The binder covers a largely helical surface of ClpS, the bacterial adapter protein of the ATP-dependent Clp protease. Two neighbouring helices and an adjoining loop present a mixture of hydrophobic, polar and charged side chains.

Target sequence: METIDNAATARLSDPRPRATGDDAERGPGRDEGVAIAPAKPKLKRPPLYRVILLNDDYTPMEFVVEVLERFFSMNRDKATQVMLAVHTQGKGVCGIYPRDIAETKAAQVNQCAKEHQHPLLCEVEPAQDDEE

Starting binder: DDDDSDSEELLDRFLRFLNEFQEYERKLSKGELTREEMEEFMEEFRSGKFKKLMRNIEKLFKKNEDFNPDLFKAFRRWFKKRFRNVIRKYRRQ

Predicted complex (target, then binder):
Amino acid sequence: METIDNAATARLSDPRPRATGDDAERGPGRDEGVAIAPAKPKLKRPPLYRVILLNDDYTPMEFVVEVLERFFSMNRDKATQVMLAVHTQGKGVCGIYPRDIAETKAAQVNQCAKEHQHPLLCEVEPAQDDEE
Amino acid sequence: DDDDSDSEELLDRFLRFLNEFQEYERKLSKGELTREEMEEFMEEFRSGKFKKLMRNIEKLFKKNEDFNPDLFKAFRRWFKKRFRNVIRKYRRQ
């Protein structure tokens, strides 16, 4: 049984019923809006970055799994699932780290791929949860 | 033992099968896929080995609550499409 459908169904044009985040967290439970709370001193978090693998049609899937296990401390089950995401979604998130660590891990992966003559590419991007 | 094998062994079989499929795709694209290799590939499919492997992998992933079933469904669709493409291209060579 075969289905003649487009391989990538990018439905980004549908009217997004997305509710922007938690815009309702200022819920009715808040009562005293009169007191102006000072901005909380914020424990500075380092900016976080996602380390991602990009899909290609030449790097062996097993190599991708081994990279994920070796450099991102994933067990084989998790590494396999991330590898599947790379192939079905075009990219997969390997982890989220402060910038220096993320860049080091991406460099390690890219060097390992180069040494094995695979075109696998690992990149770093700023981490954003539900933001465009 | 084999149908309830160590989860790592099952994952290894899965990854080996996927690696073999990638190799067949590469050989096909270069015109280097022999009839014997294609018949071996097709026999694995016709024998039900692939279907059984996919079912066993799905069972394994379901035992681990980290599994995203939507991802596995997307992968099955992706692989089925690629598999069909291999068959079609081979027949036209």
């Amino acid at each position: 049984m075969e289905t003649i459908d487009n391989a990538a169904t990018a439905r980004l044009s549908d009217p997004r019923p997305r509710a922007t985040g938690d815009d309702a967290e200022r819920g009715p439970g808040r009562d005293e809006g009169v007191a102006i709370a000072p901005a909380k001193p914020k424990l500075k978090r380092p900016p976080l970055y996602r380390v991602i693998l990009l899909n290609d049609d030449y790097t062996p899937m097993e190599f991708v799994v081994e990279v994920l296990e070796r450099f991102f401390s994933m067990n084989r089950d998790k590494a396999t699932q991330v590898m599947l995401a790379v192939h079905t979604q075009g990219k997969g998130v390997c982890g989220i780290y402060p910038r220096d660590i993320a860049e080091t891990k991406a460099a390690q992966v890219n060097q390992c791929a180069k040494e094995h003559q695979h075109p696998l590419l690992c990149e770093v991007e700023p981490a954003q949860d539900d933001e465009e | 033992d084999d149908d309830d094998s160590d989860s790592e062994e099952l994952l290894d079989r899965f990854l080996r099968f996927l690696n073999e499929f990638q190799e067949y795709e590469r050989k096909l694209s270069k015109g280097e896929l022999t009839r014997e290799e294609m018949e071996e590939f097709m026999e694995e499919f016709r024998s039900g080995k692939f279907k059984k492997l996919m079912r066993n992998i799905e069972k394994l992933f379901k035992k681990n609550e980290d599994f995203n079933p939507d991802l596995f469904k997307a992968f099955r669709r992706w692989f089925k499409k690629r598999f069909r493409n291999v068959i079609r291209k081979y027949r036209r060579q």

The binder's first helix lies across the target's Met61, Val65, Arg76 and Thr80. Its third helix and the following loop meet the target's Asp77 and Gln81, while its fourth helix covers Leu84 through Thr88 and contributes a salt bridge from binder Arg82 to target Asp57.

All structures and effects described here are computational predictions, and none has been checked by experiment. Each variant is compared with its parent, the best design up to that point. Substitutions are always in the binder.

## Variant 1: Arg26Glu + Asp66Asn

Arg26, in the first helix, hydrogen bonds to the backbone of target Tyr58, and the loop residue Asp66 grazes target Gln81. Predicted binding is essentially unchanged, so the parent stays. Glu26 makes no consistent contact, and Asn66 only brushes the target's Lys78 and Gln81. The lost hydrogen bond seems to be worth little.

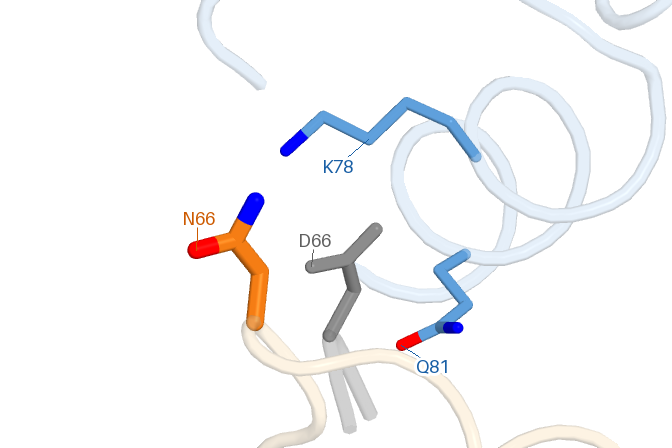
Asp66Asn beside target Lys78 and Gln81, with the old side chain in gray, the new one in orange and target residues in blue. These views use one predicted model apiece and draw its polar contacts as dashes; a bond that most other predictions lack is treated as absent in the text.

## Variant 2: Phe67Leu

Phe67 sits in the loop before the fourth helix, in marginal contact with target Gln81. The substitution is predicted to improve binding, and this variant becomes the parent. Leu67 packs against the target's Asp77 and Gln81, and the backbone of binder Asn68 gains a hydrogen bond to Gln81, although binder Phe61 loses contact with Asp77 and Thr80. The smaller, branched side chain probably lets the loop settle against the target helix.

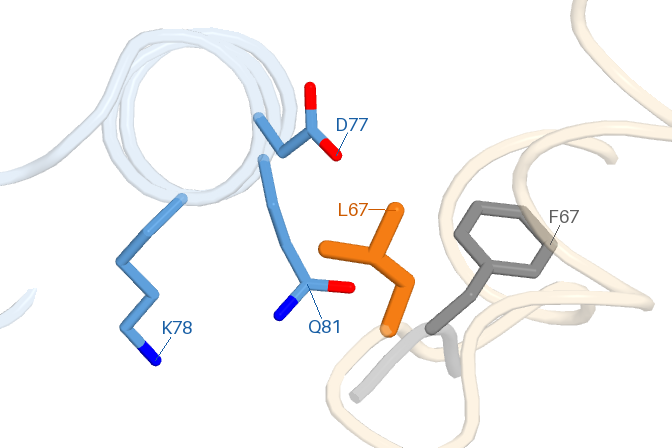
Phe67Leu with target Asp77, Lys78 and Gln81.

## Variant 3: Asp12Glu + Leu67Met

Asp12, in the first helix, forms a salt bridge with target Arg76, while Leu67 rests on target Asp77 and Gln81. Together the substitutions are predicted to impair binding, and neither is kept. Glu12 retains the charge but hardly reaches Arg76, whereas Met67 keeps both of leucine's partners. The lost bridge or the greater flexibility of methionine could be responsible.

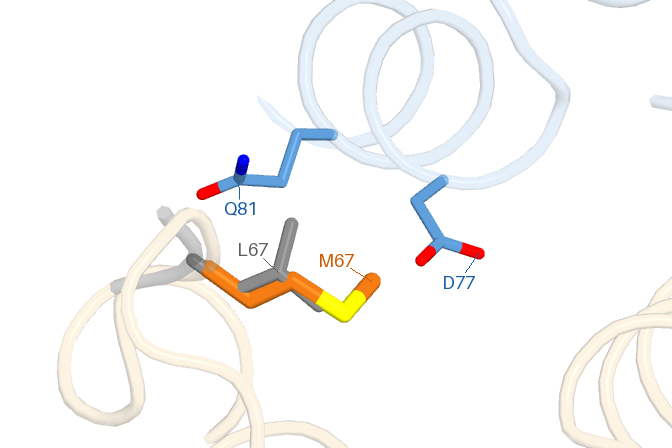
Leu67Met near target Asp77 and Gln81, with the old binder superimposed on the new pose.

## Variant 4: Asp12Thr + Leu15Ile

Asp12 pairs with target Arg76, and Leu15, a helical turn away, packs against target Val65. The prediction is for improved binding, and both substitutions pass into the new parent. Thr12 hydrogen bonds to Arg76, while Ile15 keeps Val65 and adds the target's Glu62 and Arg76. Broader packing may account for the gain, though the two effects cannot be separated. Evidently position 12 can do without a salt bridge in this combination.

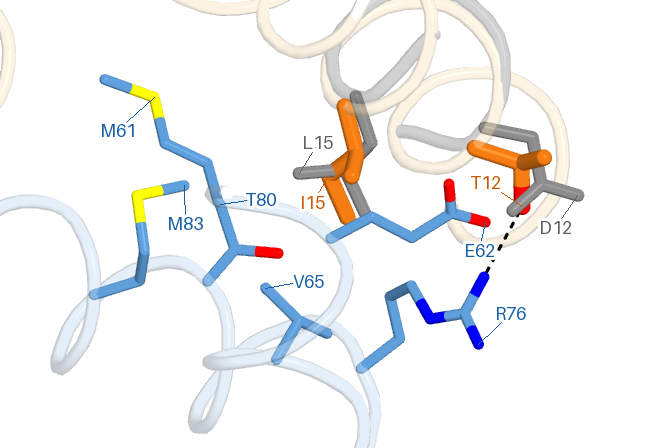
Leu15Ile and Asp12Thr among target Met61, Glu62, Val65, Arg76, Thr80 and Met83.

## Variant 5: Phe14Tyr

Phe14, in the first helix, lies against the target's Thr80 and Leu84. Adding a hydroxyl to its ring is predicted to impair binding, so phenylalanine stays. Tyr14 loses Thr80 and only skims Leu84, and a new contact between binder Glu8 and target Arg76 does not compensate. There may be too little room for the hydroxyl, or no partner to repay its loss of water.

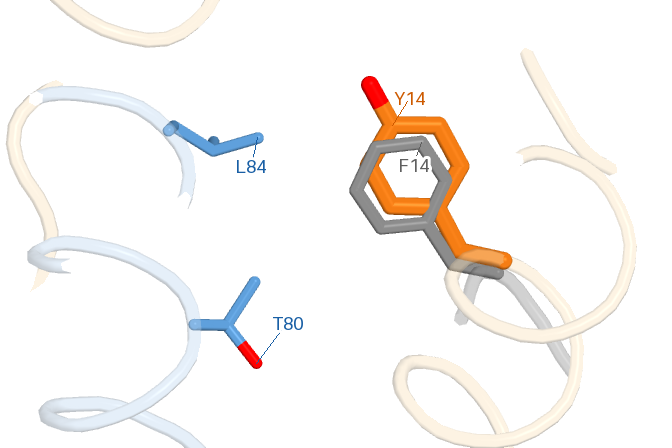
Phe14Tyr beside target Thr80 and Leu84.

## Variant 6: Leu18Phe + Leu71Trp

Leu18, in the first helix, contacts target Met61, and Leu71, in the fourth, sits against target Gln81, Leu84 and Ala85. This pair is predicted to impair binding severely and is discarded. The binder can no longer be placed with confidence, so its new contacts are unknown. Crowding by one or both aromatic rings is plausible, but remains a guess.

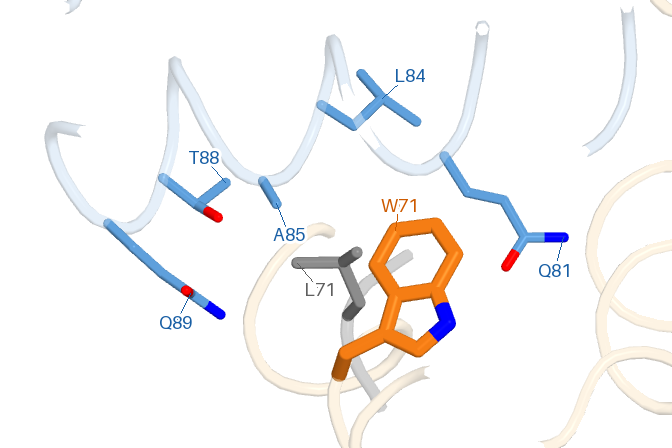
Leu71Trp with target Gln81, Leu84, Ala85, Thr88 and Gln89.

## Variant 7: Leu67Phe + Phe75Tyr

Leu67 packs against the target's Asp77 and Gln81, and Phe75, in the fourth helix, against Leu84 and Thr88. Binding is predicted to be strongly impaired, and the parent is retained.

Tyr75 keeps the same partners, but Phe67 again makes only glancing contact with Gln81. Binder Phe61 returns to Asp77 and Thr80, and Ile15 picks up target Met61. Hydrogen bonds are lost from binder Asn19 and Gln22 to the target backbone at Glu62 and Met61, and from the Asp66 backbone to Gln81. Reversing the earlier gain at position 67 probably explains some of the damage, and the tyrosine hydroxyl may add to it.

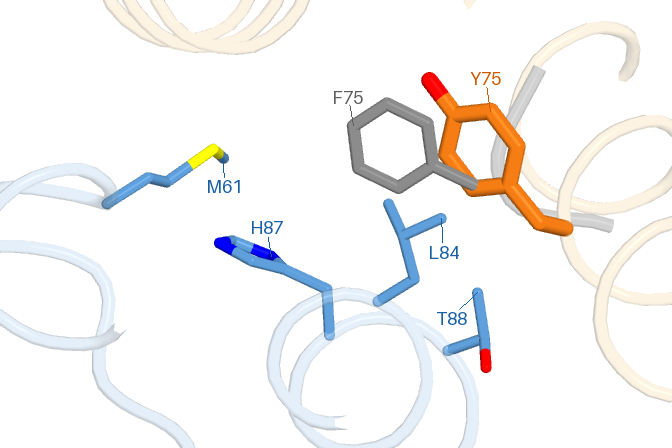
Phe75Tyr among target Met61, Leu84, His87 and Thr88.

## Variant 8: Leu18Asn + Leu71Asp

Leu18 covers target Met61, and Leu71 covers target Gln81, Leu84 and Ala85. Making both polar is predicted to impair binding markedly, so the leucines remain. Asn18 still touches Met61, but Asp71 keeps only Gln81. The binder's Asp66 backbone loses its bond to Gln81, while Arg26 bonds to the backbone of target Tyr58. Polar groups are probably poor covers for these hydrophobic patches, though either substitution could dominate.

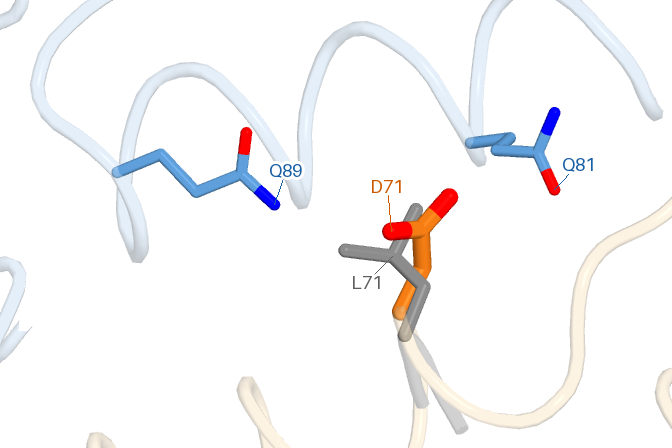
Leu71Asp near target Gln81 and Gln89, with the old binder overlaid on the new pose.

## Variant 9: Phe61Lys + Leu71Met

Binder Phe61, in the third helix, shares the target's Gln81 and Leu84 with Leu71, which also touches Ala85. The two substitutions are predicted to impair binding greatly, and both are dropped. Lys61 has no stable contact, and Met71 holds Leu84 and Ala85 but loses Gln81. Removing the aromatic cover from Leu84 is a likely cause, although methionine's share is unresolved.

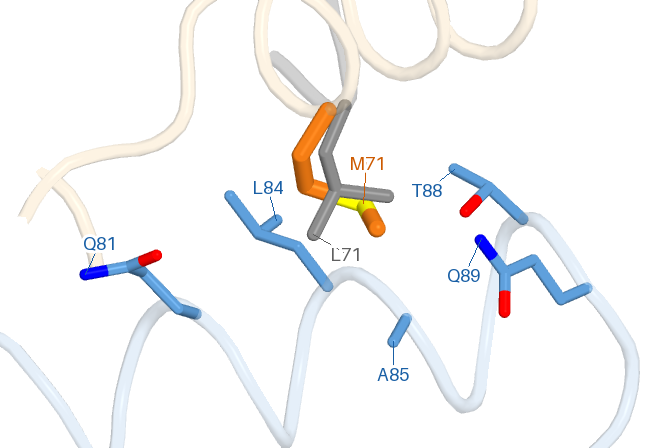
Leu71Met with target Gln81, Leu84, Ala85, Thr88 and Gln89.

## Variant 10: Asn19Thr + Asn68Asp

Asn19, in the first helix, packs against target Glu62 and hydrogen bonds to its side chain and to the backbone of Met61 and Glu62. In the loop, Asn68 bonds through its own backbone to target Gln81. This combination is predicted to improve binding and becomes the parent.

Thr19 keeps the packing and backbone bond to Glu62, gives up the other hydrogen bonds and adds packing against target Pro60. Asp68 preserves the bond to Gln81, and binder Glu8 now packs against target Arg76 and forms a salt bridge with it. Threonine's methyl group may suit the proline surface, but neither substitution can be credited alone.

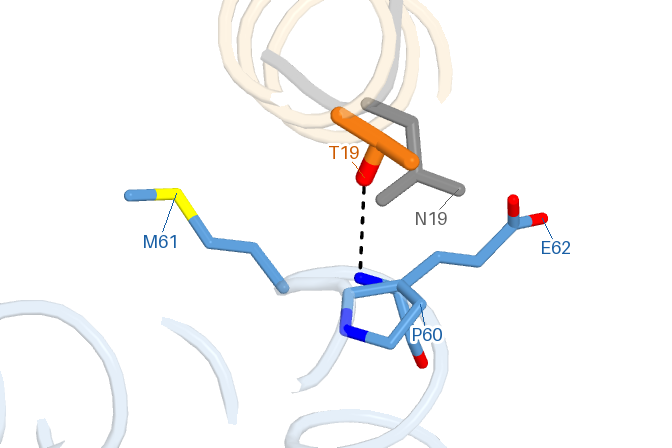
Asn19Thr against target Pro60, Met61 and Glu62.

## Variant 11: Glu8Asp + Lys62Glu

Glu8, early in the first helix, makes that salt bridge to target Arg76, while binder Lys62, in the third helix, has no regular partner. Predicted binding stays about level, and the parent stands. The shorter Asp8 loses Arg76 and lies near the like charge of target Asp77, while binder Glu62 remains unengaged. The contacts look less favorable and do not explain the neutral result.

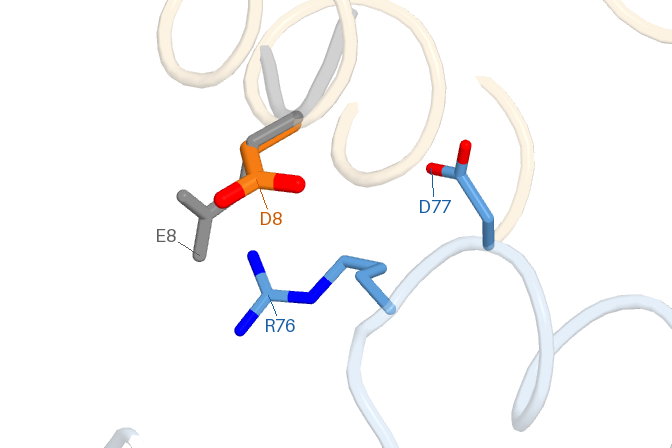
Glu8Asp near target Arg76 and Asp77.

## Variant 12: Lys30Glu + Ile57Val

Neither Lys30, in the first helix, nor Ile57, in the third, makes steady contact with ClpS. The pair is predicted to leave binding much the same and is not carried forward. Both replacements stay off the interface, which probably explains the tolerance, although binder Leu71 loses its packing against target Leu84.

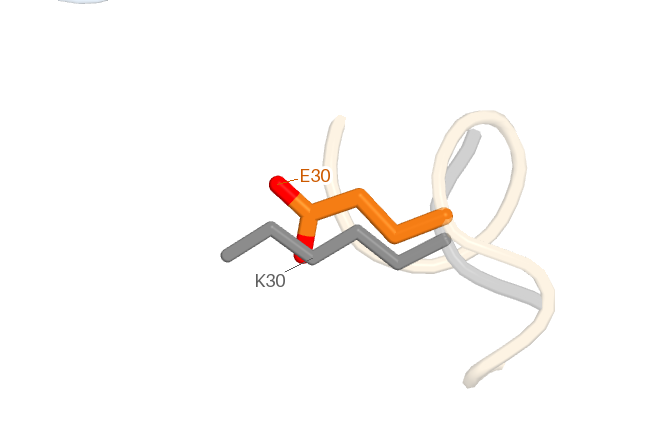
Lys30Glu, with no target residue close enough to be drawn.

## Variant 13: Arg76Lys

The binder's own Arg76, in the fourth helix, has no persistent contact with the target. Lysine makes no appreciable difference to predicted binding, so arginine stays. The new side chain also lacks a partner and preserves the charge, leaving little reason to expect an effect.

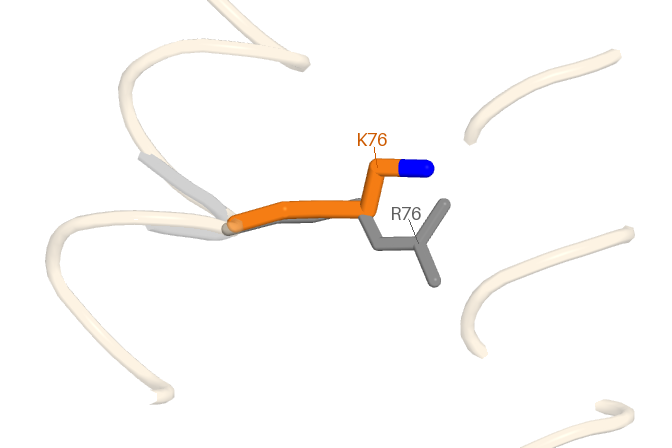
Binder Arg76Lys, with no target residue near enough to show.

## Variant 14: Glu8Asp + Ile87Val

Glu8 pairs with target Arg76, whereas Ile87, in the fourth helix, does not engage ClpS. Binding is predicted to be roughly unchanged, and the parent is kept. Asp8 again leaves Arg76 and approaches target Asp77, and Val87 finds no partner. A second neutral result with Asp8 suggests that the Glu8 salt bridge contributes little, perhaps because water competes for it.

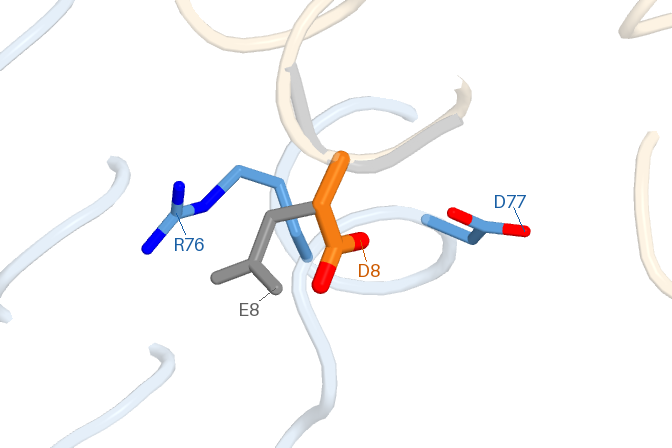
Glu8Asp alongside target Arg76 and Asp77.

## Variant 15: Ser29Lys + Arg92Ala

Ser29, in the first helix, and Arg92, near the C terminus, both lack steady target contacts. The predicted effect on binding is negligible, and neither substitution is adopted. Lys29 and Ala92 are equally unengaged, so moving a positive charge between these sites seems to matter little.

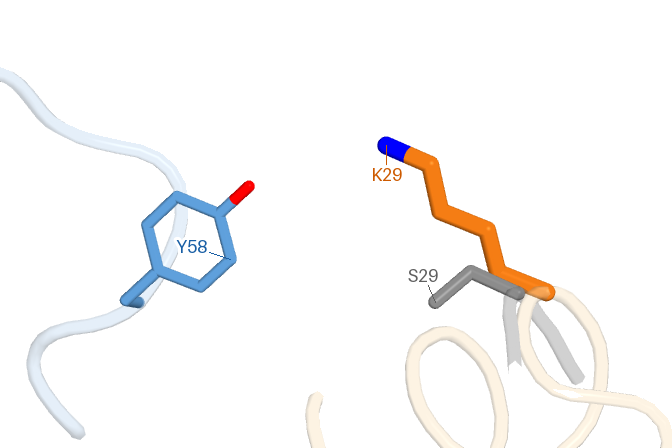
Ser29Lys in the vicinity of target Tyr58.

## Variant 16: Arg26Lys

In this parent, Arg26 has no consistent contact with the target. The substitution is predicted to be about neutral for binding and is not retained. Lys26 just brushes target Tyr58. With the earlier glutamate result, this suggests that position 26 is peripheral and tolerates either charge.

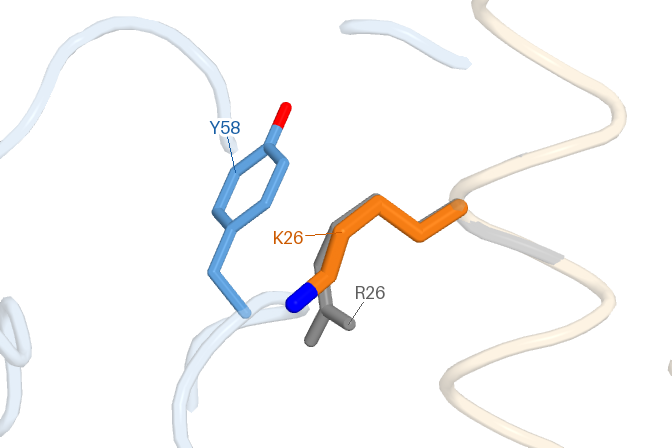
Arg26Lys near target Tyr58, with the old binder superimposed on the new pose.

## The resulting design

The best design is variant 10, which carries Asp12Thr + Leu15Ile + Asn19Thr + Phe67Leu + Asn68Asp. It is predicted to bind far better than the starting design, and its interface is modelled with confidence.

Final binder: DDDDSDSEELLTRFIRFLTEFQEYERKLSKGELTREEMEEFMEEFRSGKFKKLMRNIEKLFKKNEDLDPDLFKAFRRWFKKRFRNVIRKYRRQ

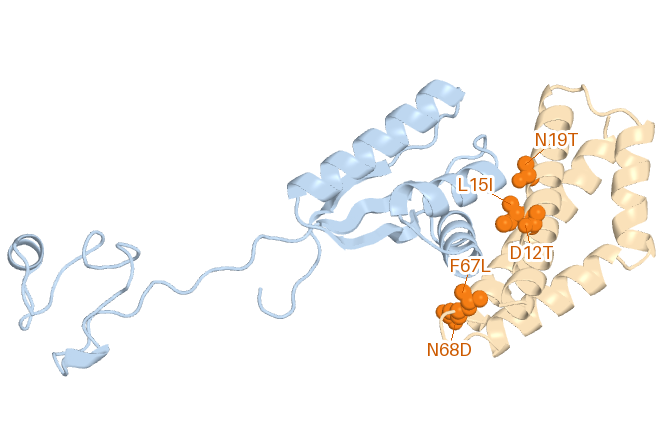
The final complex, with the target in pale blue, the binder in pale orange and side chains that differ from the start as orange spheres.

## What this surface asks of a binder

The predictions favor closely fitted hydrophobic cover over the target's Met61 and Leu84. Binder Leu18 and Trp78 cover the former, while Phe14, Phe61, Leu71 and Phe75 surround the latter. In the loop, leucine is favored over phenylalanine at position 67, where it packs against the target's Asp77 and Gln81 as the neighbouring backbone hydrogen bonds to Gln81.

Along the first helix, the predictions favor compact, beta-branched residues: Thr12 at target Arg76, Ile15 at Val65 and Thr19 at Pro60 and Glu62, though each arrived with another substitution. Binder Leu11, Gln22, Asn64, Trp78 and Arg82 hold their places in the interface but were never varied, so their importance is inferred from contacts alone.

The predictions argue against tyrosine at binder position 14 and, on the evidence of paired substitutions, against tyrosine at 75, added bulk or polarity at 18 and 71, and lysine at 61. Changes at the periphery or off the interface offer little predicted gain, and the salt bridges to target Arg76 appear less important than side chains that fit the surface.